Fitting an antibody to the polar loops of a PhzF family protein

A surface rich in polar side chains and exposed backbone is already well served by water. A binder has to replace the hydrogen bonds it displaces, pair any charges it buries, and make use of what nonpolar surface there is. That was the problem posed by a patch of loops and strands on a PhzF family phenazine biosynthesis protein from Peribacillus frigoritolerans. No assay was run, so every structure and every effect on binding here is a model's prediction.

The target sequence: MELTIINTFTDQPFKGNPAAVCLHTGESDSEWMQRIAKEINMPVTAFIQPHNGEWKLRWFTPSIEILICGHGTLASSFFLWDKGYVPRNQPIAYQTKSGLLIAKFVDGMVQLEFPSLREKETAALIY

The starting antibody Fv: VH: EVQLVESGGGLVQPKGSLKLSCAASGFPFSLYYMNWVRQAPGKGLEWVARIFSKSQNYVTYYADSVKDRFTISRDDSQSMLYLQMNNLKTEDTAMYYCVRASFSYWGQGTSVTVSS VL: DIQMTQSPASLSASVGETVTITCRASGNIGKNFAWFQQKQGKSPQLLVYNVKFLGDGVPSRFSGSGSGTQYSLKINSLQPEDFGSYYCQHTYSYPYTFGGGTKLEIK

Here is the predicted structure of the unmutated complex.
């Protein structure tokens, strides 16, 4: 298990939006993730699991699992790029409970694409 | 289940052309970047080309050995990946594999023989 | 271009033995490193990615390690299904290149 706290970037002191990022291997256990998120007690804890050359991603508050979280996905993506798991010019494919989620680094910002909602939503830009 | 099925291989003379196809199923093909990898008989693996998805403007990359002779392309409406091979050389003789994204899934391959 | 030098080119071992295959990159590739297994007459399959993560269905007797330019694949307690060819690969920069392969044969 690898745990890192990512304070998402801002140009203002103390205005960052912190998220914990937990890289883990082995079986996915919702109760284990929920207990860890409760102990960490950050606004969101993102759980990244390596999955056959790609990534599974889930998000927990201290009390519940949430189905989609742009902030947690941003933190997860910076973690994978900064730690060198994925090159910055390469998209990250996340398998999530809300479907496939693509993160890419475009023009200094992270762009998220939600294919399971593609027919009703365009790609979202989150910074 | 993820499936990648290559076709279009065969025997071709040097300087000839051939177009390979890969039919993809079991995943949202249009969202994934794709590769071709080849293996000459009794030899190792060689990455050939990559094409990104529409959201990455279908950007392509090629190995130096095939640059300007091969063209990777895709048809997202039919979930098809293609490799147009022109000006073929004997050293292009290989099994050609369709490969998803970060090399997680490979097709069974299609055989190309370039011989006079 | 970054070249991958894989050794040994061939290896004979008995079921139950432990073997190590190595791969050296001509430049620093960090975590952009994977191992593939190819059984006779079959397509390659992802075995290990990002140095140490196992692909789907890969038994825990396989382990990867390394950093920078030097990487290893260790296979503990060889099983009959482990015999075949192994290839390393970098994905640091284009073009991606593979090692020359290691043919693992039953002794």
């Amino acid at each position: 298990m690898e745990l890192t706290i990512i304070n998402t970037f801002t140009d203002q002191p103390f205005k960052g939006n912190p998220a914990a990022v937990c890289l883990h291997t082995g079986e996915s256990d919702s109760e284990w993730m929920q207990r860890i998120a409760k102990e960490i007690n950050m606004p969101v804890t993102a759980f990244i699991q390596p999955h056959n050359g790609e990534w599974k991603l889930r998000w927990f508050t201290p009390s519940i699992e949430i189905l989609i979280c742009g902030h947690g996905t941003l933190a997860s993506s910076f973690f994978l790029w900064d730690k060198g798991y994925v090159p910055r010019n390469q998209p990250i494919a996340y398998q999530t409970k809300s479907g496939l989620l693509i993160a890419k680094f475009v023009d200094g910002m992270v762009q998220l694409e939600f294919p399971s909602l593609r027919e009703k939503e365009t790609a979202a830009l989150i910074y | 289940e993820v499936q990648l099925v290559e076709s279009g291989g065969g025997l071709v003379q040097p300087k000839g052309s051939l177009k390979l196809s890969c039919a993809a199923s079991g995943f949202p093909f249009s969202l994934y970047y794709m590769n071709w990898v080849r293996q000459a008989p009794g030899k190792g693996l060689e990455w050939v080309a990559r094409i990104f998805s529409k959201s990455q403007n279908y950007v392509t990359y090629y190995a130096d050995s095939v640059k300007d002779r091969f063209t990777i392309s895709r048809d997202d409406s039919q979930s098809m990946l293609y490799l147009q091979m022109n000006n073929l050389k004997t050293e292009d003789t290989a099994m050609y594999y369709c490969v998803r994204a970060s090399f997680s899934y490979w097709g069974q391959g299609t055989s190309v023989t370039v011989s006079s | 271009d970054i070249q991958m030098t894989q050794s040994p080119a061939s290896l004979s071992a008995s079921v139950g033995e432990t073997v190590t295959i190595t791969c050296r990159a001509s430049g620093n590739i960090g975590k952009n490193f994977a191992w593939f297994q190819q059984k006779q007459g079959k397509s390659p399959q992802l075995l290990v990615y990002n140095v140490k993560f196992l692909g789907d269905g890969v038994p825990s007797r396989f382990s990867g390690s390394g950093s920078g330019t030097q990487y290893s694949l260790k296979i503990n307690s060889l099983q009959p299904e482990d015999f075949g060819s192994y290839y390393c690969q970098h994905t640091y920069s284009y073009p991606y290149t593979f090692g020359g392969g290691t043919k693992l044969e039953i002794k």

Heavy and light chain residues carry the prefixes H: and L:, and those without a prefix belong to the target. Numbering is sequential along each chain. At each step a script made substitutions in the baseline, the best design so far, and the result was compared with it.

The first step was H:P28D + L:Y49D. H:Pro28, in CDR-H1, rested on Leu100, while the framework residue L:Tyr49 lay against Pro50, Asn52 and Gly53 and hydrogen bonded to the backbone of His51 and Asn52. With these engineered in, the target was predicted to find the binder a far looser partner. No reliable pose emerged. A short, charged aspartate probably could not replace the tyrosine's broad ring, though the heavy chain change may have contributed.

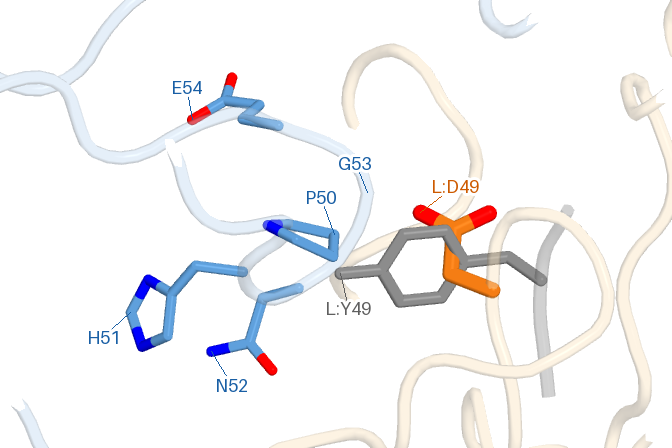
L:Y49D beside target residues Pro50 to Glu54, with the old side chain gray, the new one orange and the target blue. Here and below, any dashes link polar atoms that lie close in one sampled model; some don't hold up in repeat predictions, and the text doesn't count them.

Next came L:K31R + L:F53G. In CDR-L1, L:Lys31 hydrogen bonded to the Lys83 backbone and leaned on Gly84 and Tyr85. In CDR-L2, L:Phe53 covered Thr25, Pro50, Trp55 and Tyr85. Predicted binding after the pair was much weaker, and the complex could not be placed with confidence. Arginine keeps the charge, so stripping the ring from a largely hydrophobic patch seemed the likelier cause.

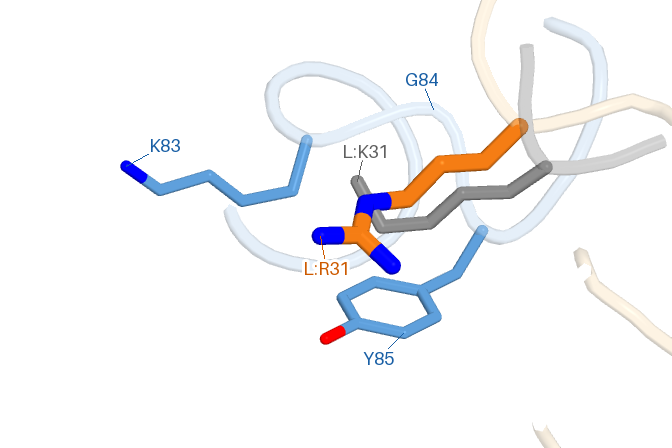
L:K31R with the target's Lys83, Gly84 and Tyr85.

The third step was H:Y32K + H:S102G. H:Tyr32 hydrogen bonded to Glu54 and touched Leu100, while H:Ser102 in CDR-H3 only grazed Gly53 and Gln90. The pair left the design a stronger binder in the model, and it became the baseline. H:Lys32 formed a salt bridge with Glu54, and H:Gly102 stayed at the fringe. New hydrogen bonds reached the Asn52 and Gly84 backbone, while H:Tyr33 lost Gln90 and H:Ser55 lost its bond to Lys104. Charge pairing was a plausible source of the gain, but neither substitution was tested alone.

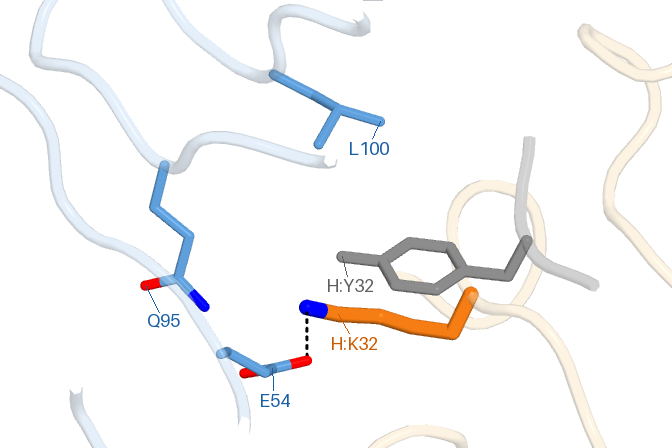
H:Y32K with the target's Glu54, Gln95 and Leu100.

L:Y92T + L:Y96G changed CDR-L3. L:Tyr92 sat against Pro87 and bonded through its backbone to Gln90, which also hydrogen bonded to L:Tyr96. The target was expected to find this version a looser partner. Neither new residue kept a steady contact, and although H:Tyr33 regained Gln90, light chain bonds to Gly84 and Pro50 disappeared. The smaller residues probably left this loop of the target poorly supported.

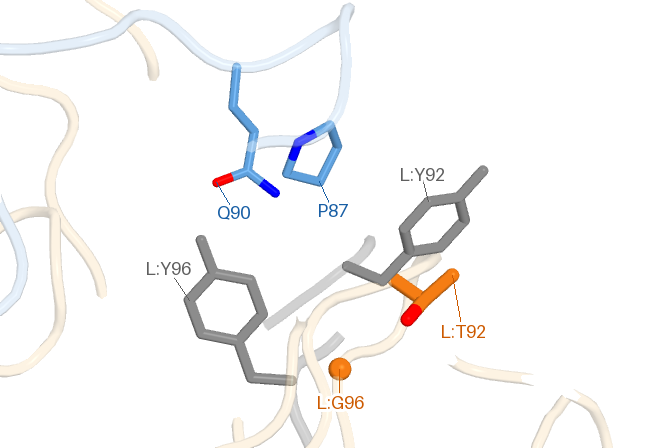
L:Y92T + L:Y96G near the target's Pro87 and Gln90.

Then came H:Q56V + H:G102Y. H:Gln56, in CDR-H2, touched Pro91 and Lys104 and hydrogen bonded to Glu113, and H:Gly102 skimmed Asn52 and Gly53. Computed binding afterward was about the same, so the baseline stayed. The valine lost touch with the target, the tyrosine settled against Gly53 and Glu54, and some contacts with Asn52 and Trp55 went. Gains and losses may have cancelled.

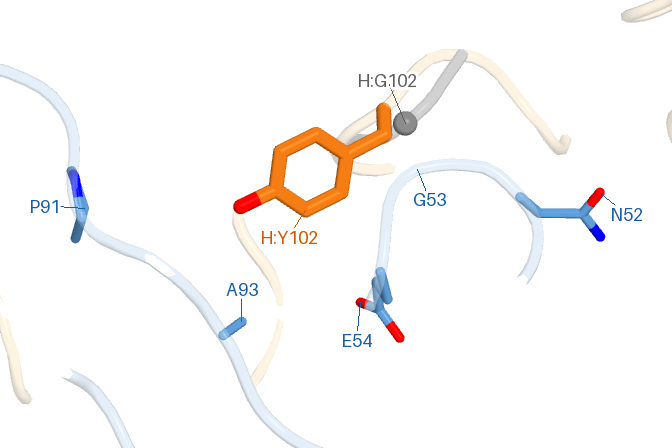
H:G102Y among the target's Asn52, Gly53, Glu54, Pro91 and Ala93.

L:N50R + L:F53P fell within CDR-L2. L:Asn50 nestled against Trp55 and Tyr85 and bonded to the Tyr85 backbone, and L:Phe53 lay over Thr25, Pro50 and Tyr85. The pair left the design a far weaker binder by prediction, with no dependable docking arrangement. Arginine may have been too long for the asparagine's place, and proline both removed the ring and constrained the backbone.

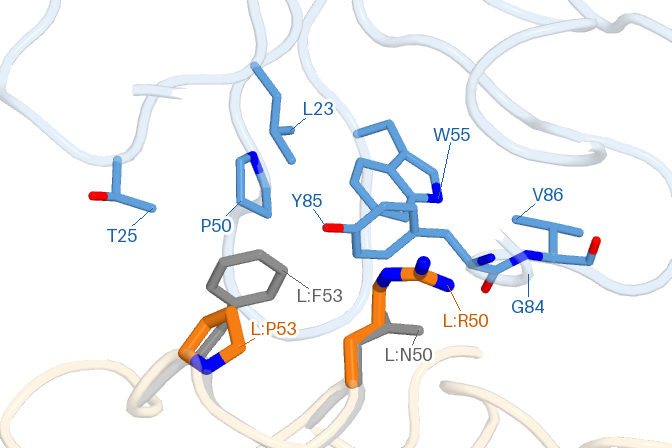
L:N50R + L:F53P laid onto the baseline pose, near the target's Pro50, Trp55 and Tyr85.

L:Y92W + L:Y96Q returned to the tyrosines facing Pro87 and Gln90. The model made this a looser partner for the target. The tryptophan still met Pro87, but the backbone bond from that position to Gln90 was gone, and the glutamine hardly reached Gln90. New heavy chain bonds to Gln90 and Glu113 came alongside lost light chain bonds to Pro50 and His51. Keeping a ring on Pro87 was apparently not enough.

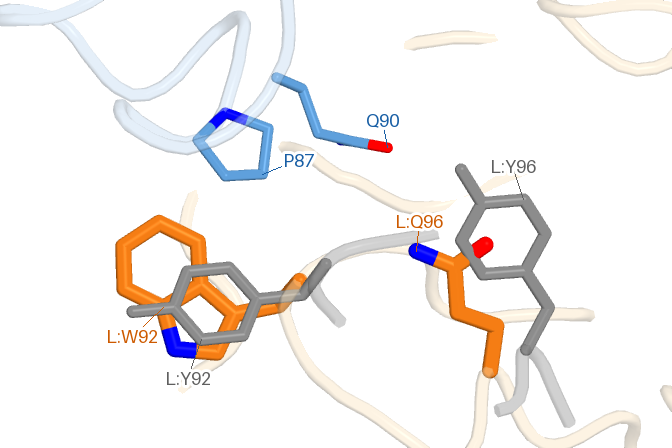
L:Y92W + L:Y96Q beside the target's Pro87 and Gln90.

The next step was H:Q56M + L:N32D. H:Gln56 still reached Pro91, Lys104 and Glu113, while L:Asn32 hydrogen bonded to the Gly84 backbone and touched Pro87. Predicted binding after this was much weaker, and the pose was uncertain. Since the glutamine had been replaced before without a net cost, suspicion fell on the aspartate, which cannot donate a side chain hydrogen bond to a backbone carbonyl.

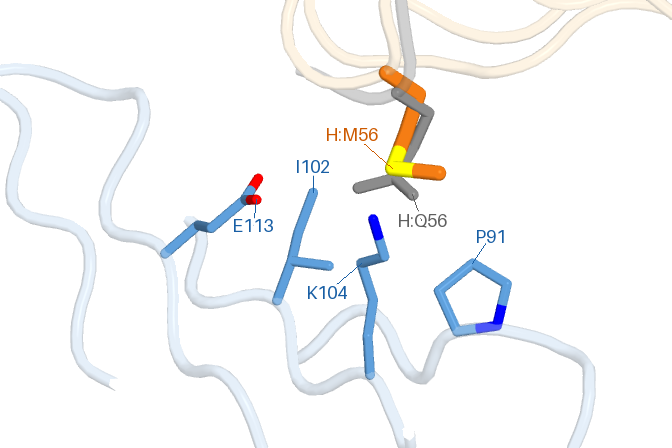
H:Q56M laid onto the baseline pose, with the target's Pro91, Ile102, Lys104 and Glu113.

In L:G30D + L:D56P, the glycine had only brushed Gly84, whereas L:Asp56 hydrogen bonded to His51 and gripped Asn52 with both side chain and backbone. The substitutions left a much weaker binder in the prediction, one the model could not dock convincingly. Proline has neither a carboxylate nor a backbone NH, which could explain the loss, though the added charge near Gly84 could not be ruled out.

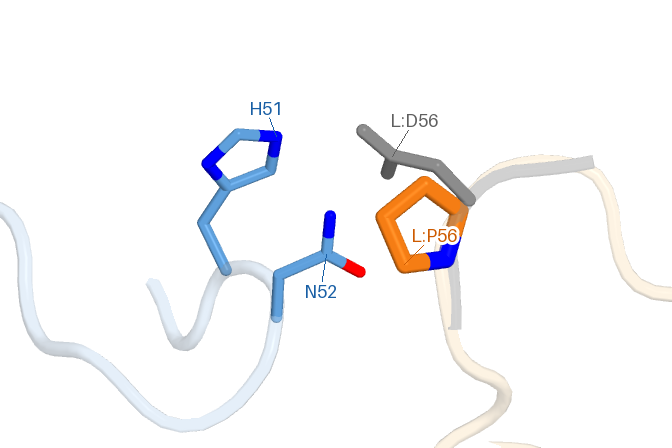
L:D56P laid onto the baseline pose, beside the target's His51 and Asn52.

H:K54I + H:R100G changed a CDR-H2 lysine with no lasting target contact and a CDR-H3 arginine that formed a salt bridge with Glu54. The target was predicted to find the result a looser partner. Neither replacement engaged it. The lost salt bridge was the simplest explanation, suggesting that H:Lys32 did not make the arginine redundant.

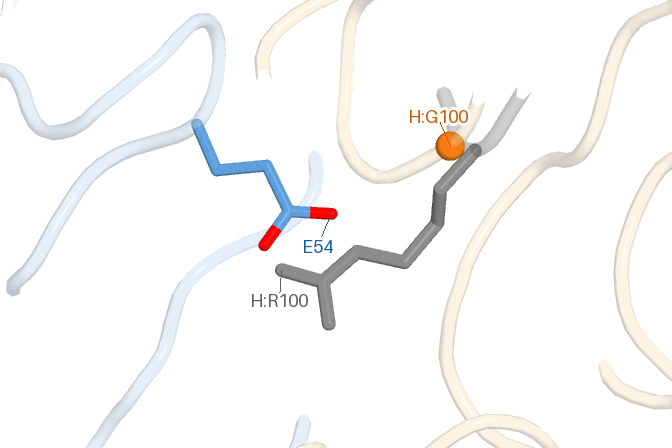
H:R100G and the target's Glu54.

H:L31D + H:A101S followed. H:Leu31 leaned on Leu100, and H:Ala101 made only glancing contact with Glu54. Modelled binding after the pair was stronger, and it became the baseline. The aspartate still lay against Leu100, and the serine still only skimmed Glu54, so the contacts did not explain the gain.

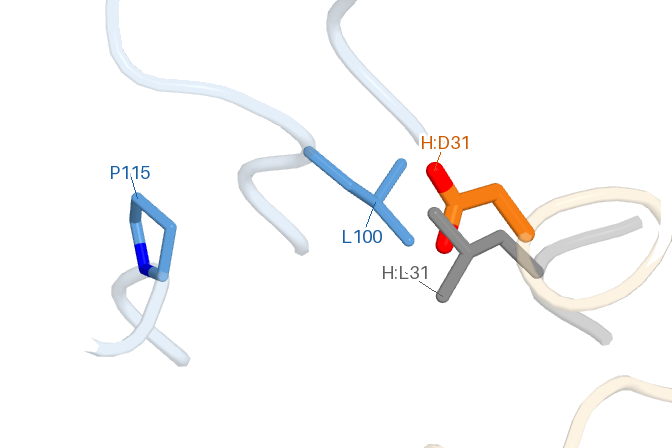
H:L31D with the target's Leu100 and Pro115.

Next was H:D31S + L:F53Y. H:Asp31 touched Leu100, and L:Phe53 now lay across Leu23, Thr25, Pro50 and Tyr85. These substitutions left the design a weaker binder by prediction. The serine kept Leu100 and H:Ser101 gained a hydrogen bond to Glu54, but the tyrosine lost Leu23. Its hydroxyl may have suited that nonpolar spot poorly, or the aspartate may have mattered in some unseen way.

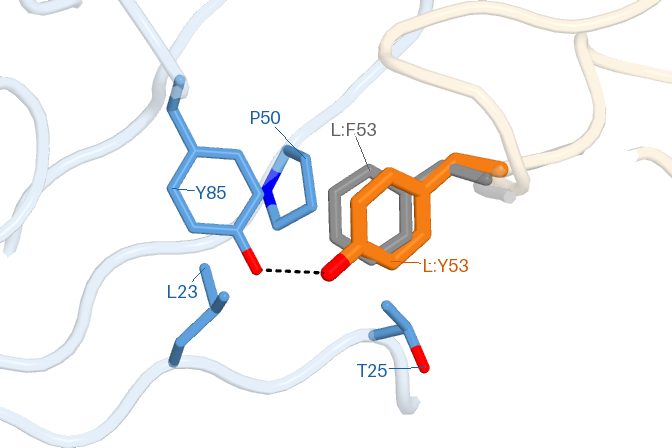
L:F53Y against the target's Leu23, Thr25, Pro50 and Tyr85.

H:S104A + L:G55A altered residues around Asn52. H:Ser104 pressed against it and hydrogen bonded to its backbone, while L:Gly55 just grazed it. With both alanines in place, the target was expected to find a tighter partner, and this became the baseline. H:Ala104 kept the packing without the bond, and L:Ala55 remained marginal. Meanwhile H:Tyr105 bonded to Asn52 and H:Ser101 to Glu54. The alanines may have helped by positioning their neighbors.

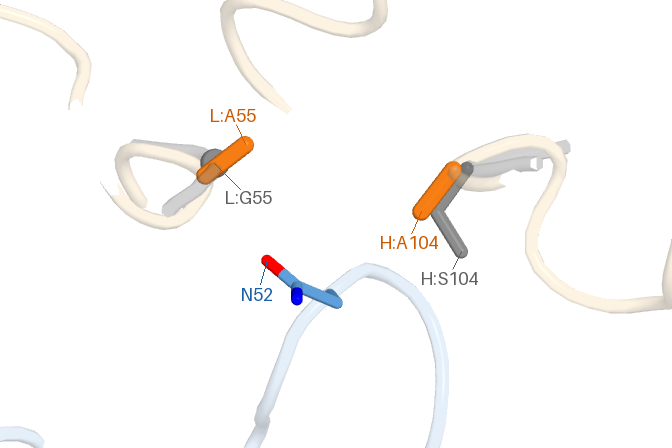
H:S104A + L:G55A around the target's Asn52.

L:G30R + L:K52E replaced peripheral residues that brushed Gly84 and Tyr85, respectively. Predicted binding afterward was essentially unchanged, and the baseline stood. The arginine lay on Gly84 and bonded to the Asp82 backbone, but L:Lys31 lost its bond to Lys83, and the glutamate made no stable contact. One backbone bond seemed to have been traded for another.

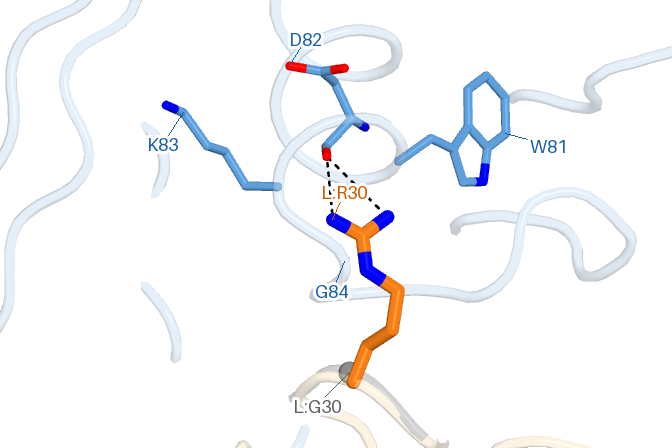
L:G30R beside target residues Trp81 to Gly84.

L:K52E + L:Y96W paired the same charge reversal near Tyr85 with a change to the CDR-L3 tyrosine, which by now scarcely met Gln90. This left an about equally good binder in the model and was not kept. Both new residues stayed on the margins, and the bond from L:Lys31 to Lys83 again disappeared. Both positions apparently had some latitude.

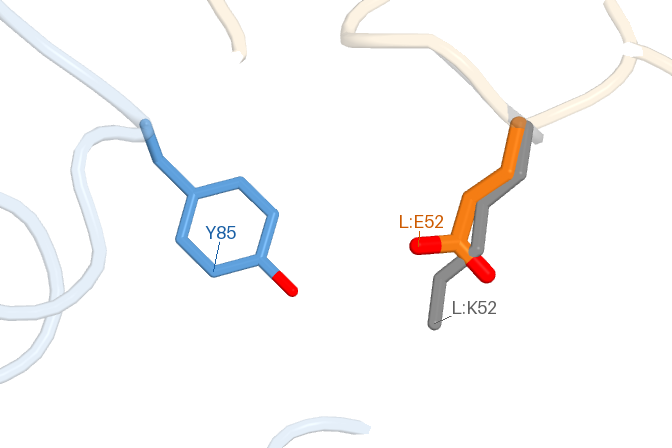
L:K52E next to the target's Tyr85.

In H:A104S + L:K31A, the alanine had rested on Asn52, while the lysine bonded to the Lys83 and Gly84 backbone and lay along Gly84 and Tyr85. The target was predicted to find this a looser partner, so it was set aside. The serine restored its bond to Asn52 and L:Tyr96 bonded to Gln90, but H:Tyr105 lost its bond to Asn52. L:Ala31 kept the Gly84 backbone bond and the Tyr85 contact, losing the rest. The Lys83 bond had gone before at no net cost, so reduced packing or the rearrangement at Asn52 seemed more likely responsible.

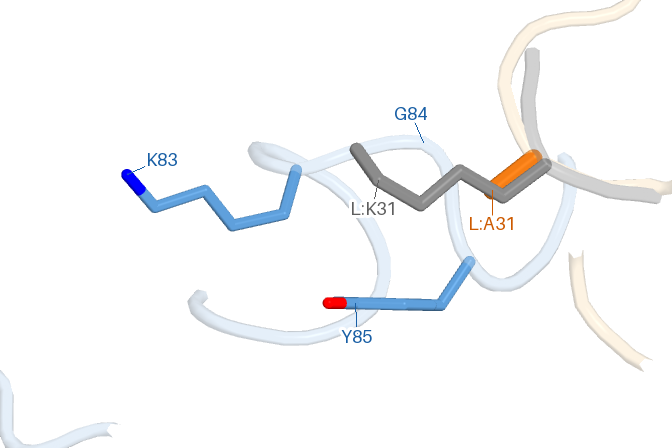
L:K31A with the target's Lys83, Gly84 and Tyr85.

The best design overall carried H:L31D + H:Y32K + H:A101S + H:S102G + H:S104A + L:G55A. It was predicted to bind far better than the start, with a confidently modelled interface.

Its sequence: VH: EVQLVESGGGLVQPKGSLKLSCAASGFPFSDKYMNWVRQAPGKGLEWVARIFSKSQNYVTYYADSVKDRFTISRDDSQSMLYLQMNNLKTEDTAMYYCVRSGFAYWGQGTSVTVSS VL: DIQMTQSPASLSASVGETVTITCRASGNIGKNFAWFQQKQGKSPQLLVYNVKFLADGVPSRFSGSGSGTQYSLKINSLQPEDFGSYYCQHTYSYPYTFGGGTKLEIK

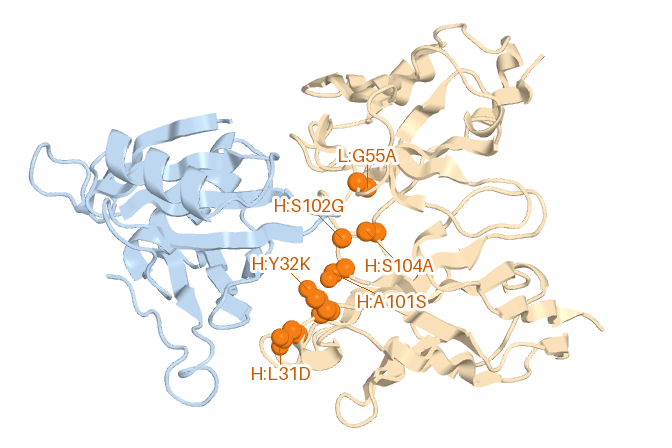
The final complex, with the target pale blue, the binder pale orange and side chains that differ from the start as orange spheres.

Although substitutions always came in pairs, the predictions favored a fairly clear recipe. Glu54 wanted positive partners, H:Lys32 and H:Arg100, with a hydroxyl from H:Ser101. The Pro50 to Gly53 stretch wanted the ring of L:Tyr49, hydrogen bonds from L:Asp56 and H:Tyr105, and a small nonpolar H:Ala104. The patch of Leu23, Thr25, Pro50 and Tyr85 was best served by the plain aromatic L:Phe53. The Lys83 to Gln90 loop favored a long L:Lys31, neutral amides at L:Asn32 and L:Asn50, and L:Tyr92 on Pro87, with an aromatic residue at L:96. At the edge, H:Asp31 was favored for reasons that remained unclear.

The predictions argued against shrinking those rings, putting proline in CDR-L2, removing a charge from beside Glu54, or placing aspartate where a side chain donated a hydrogen bond to the target's backbone.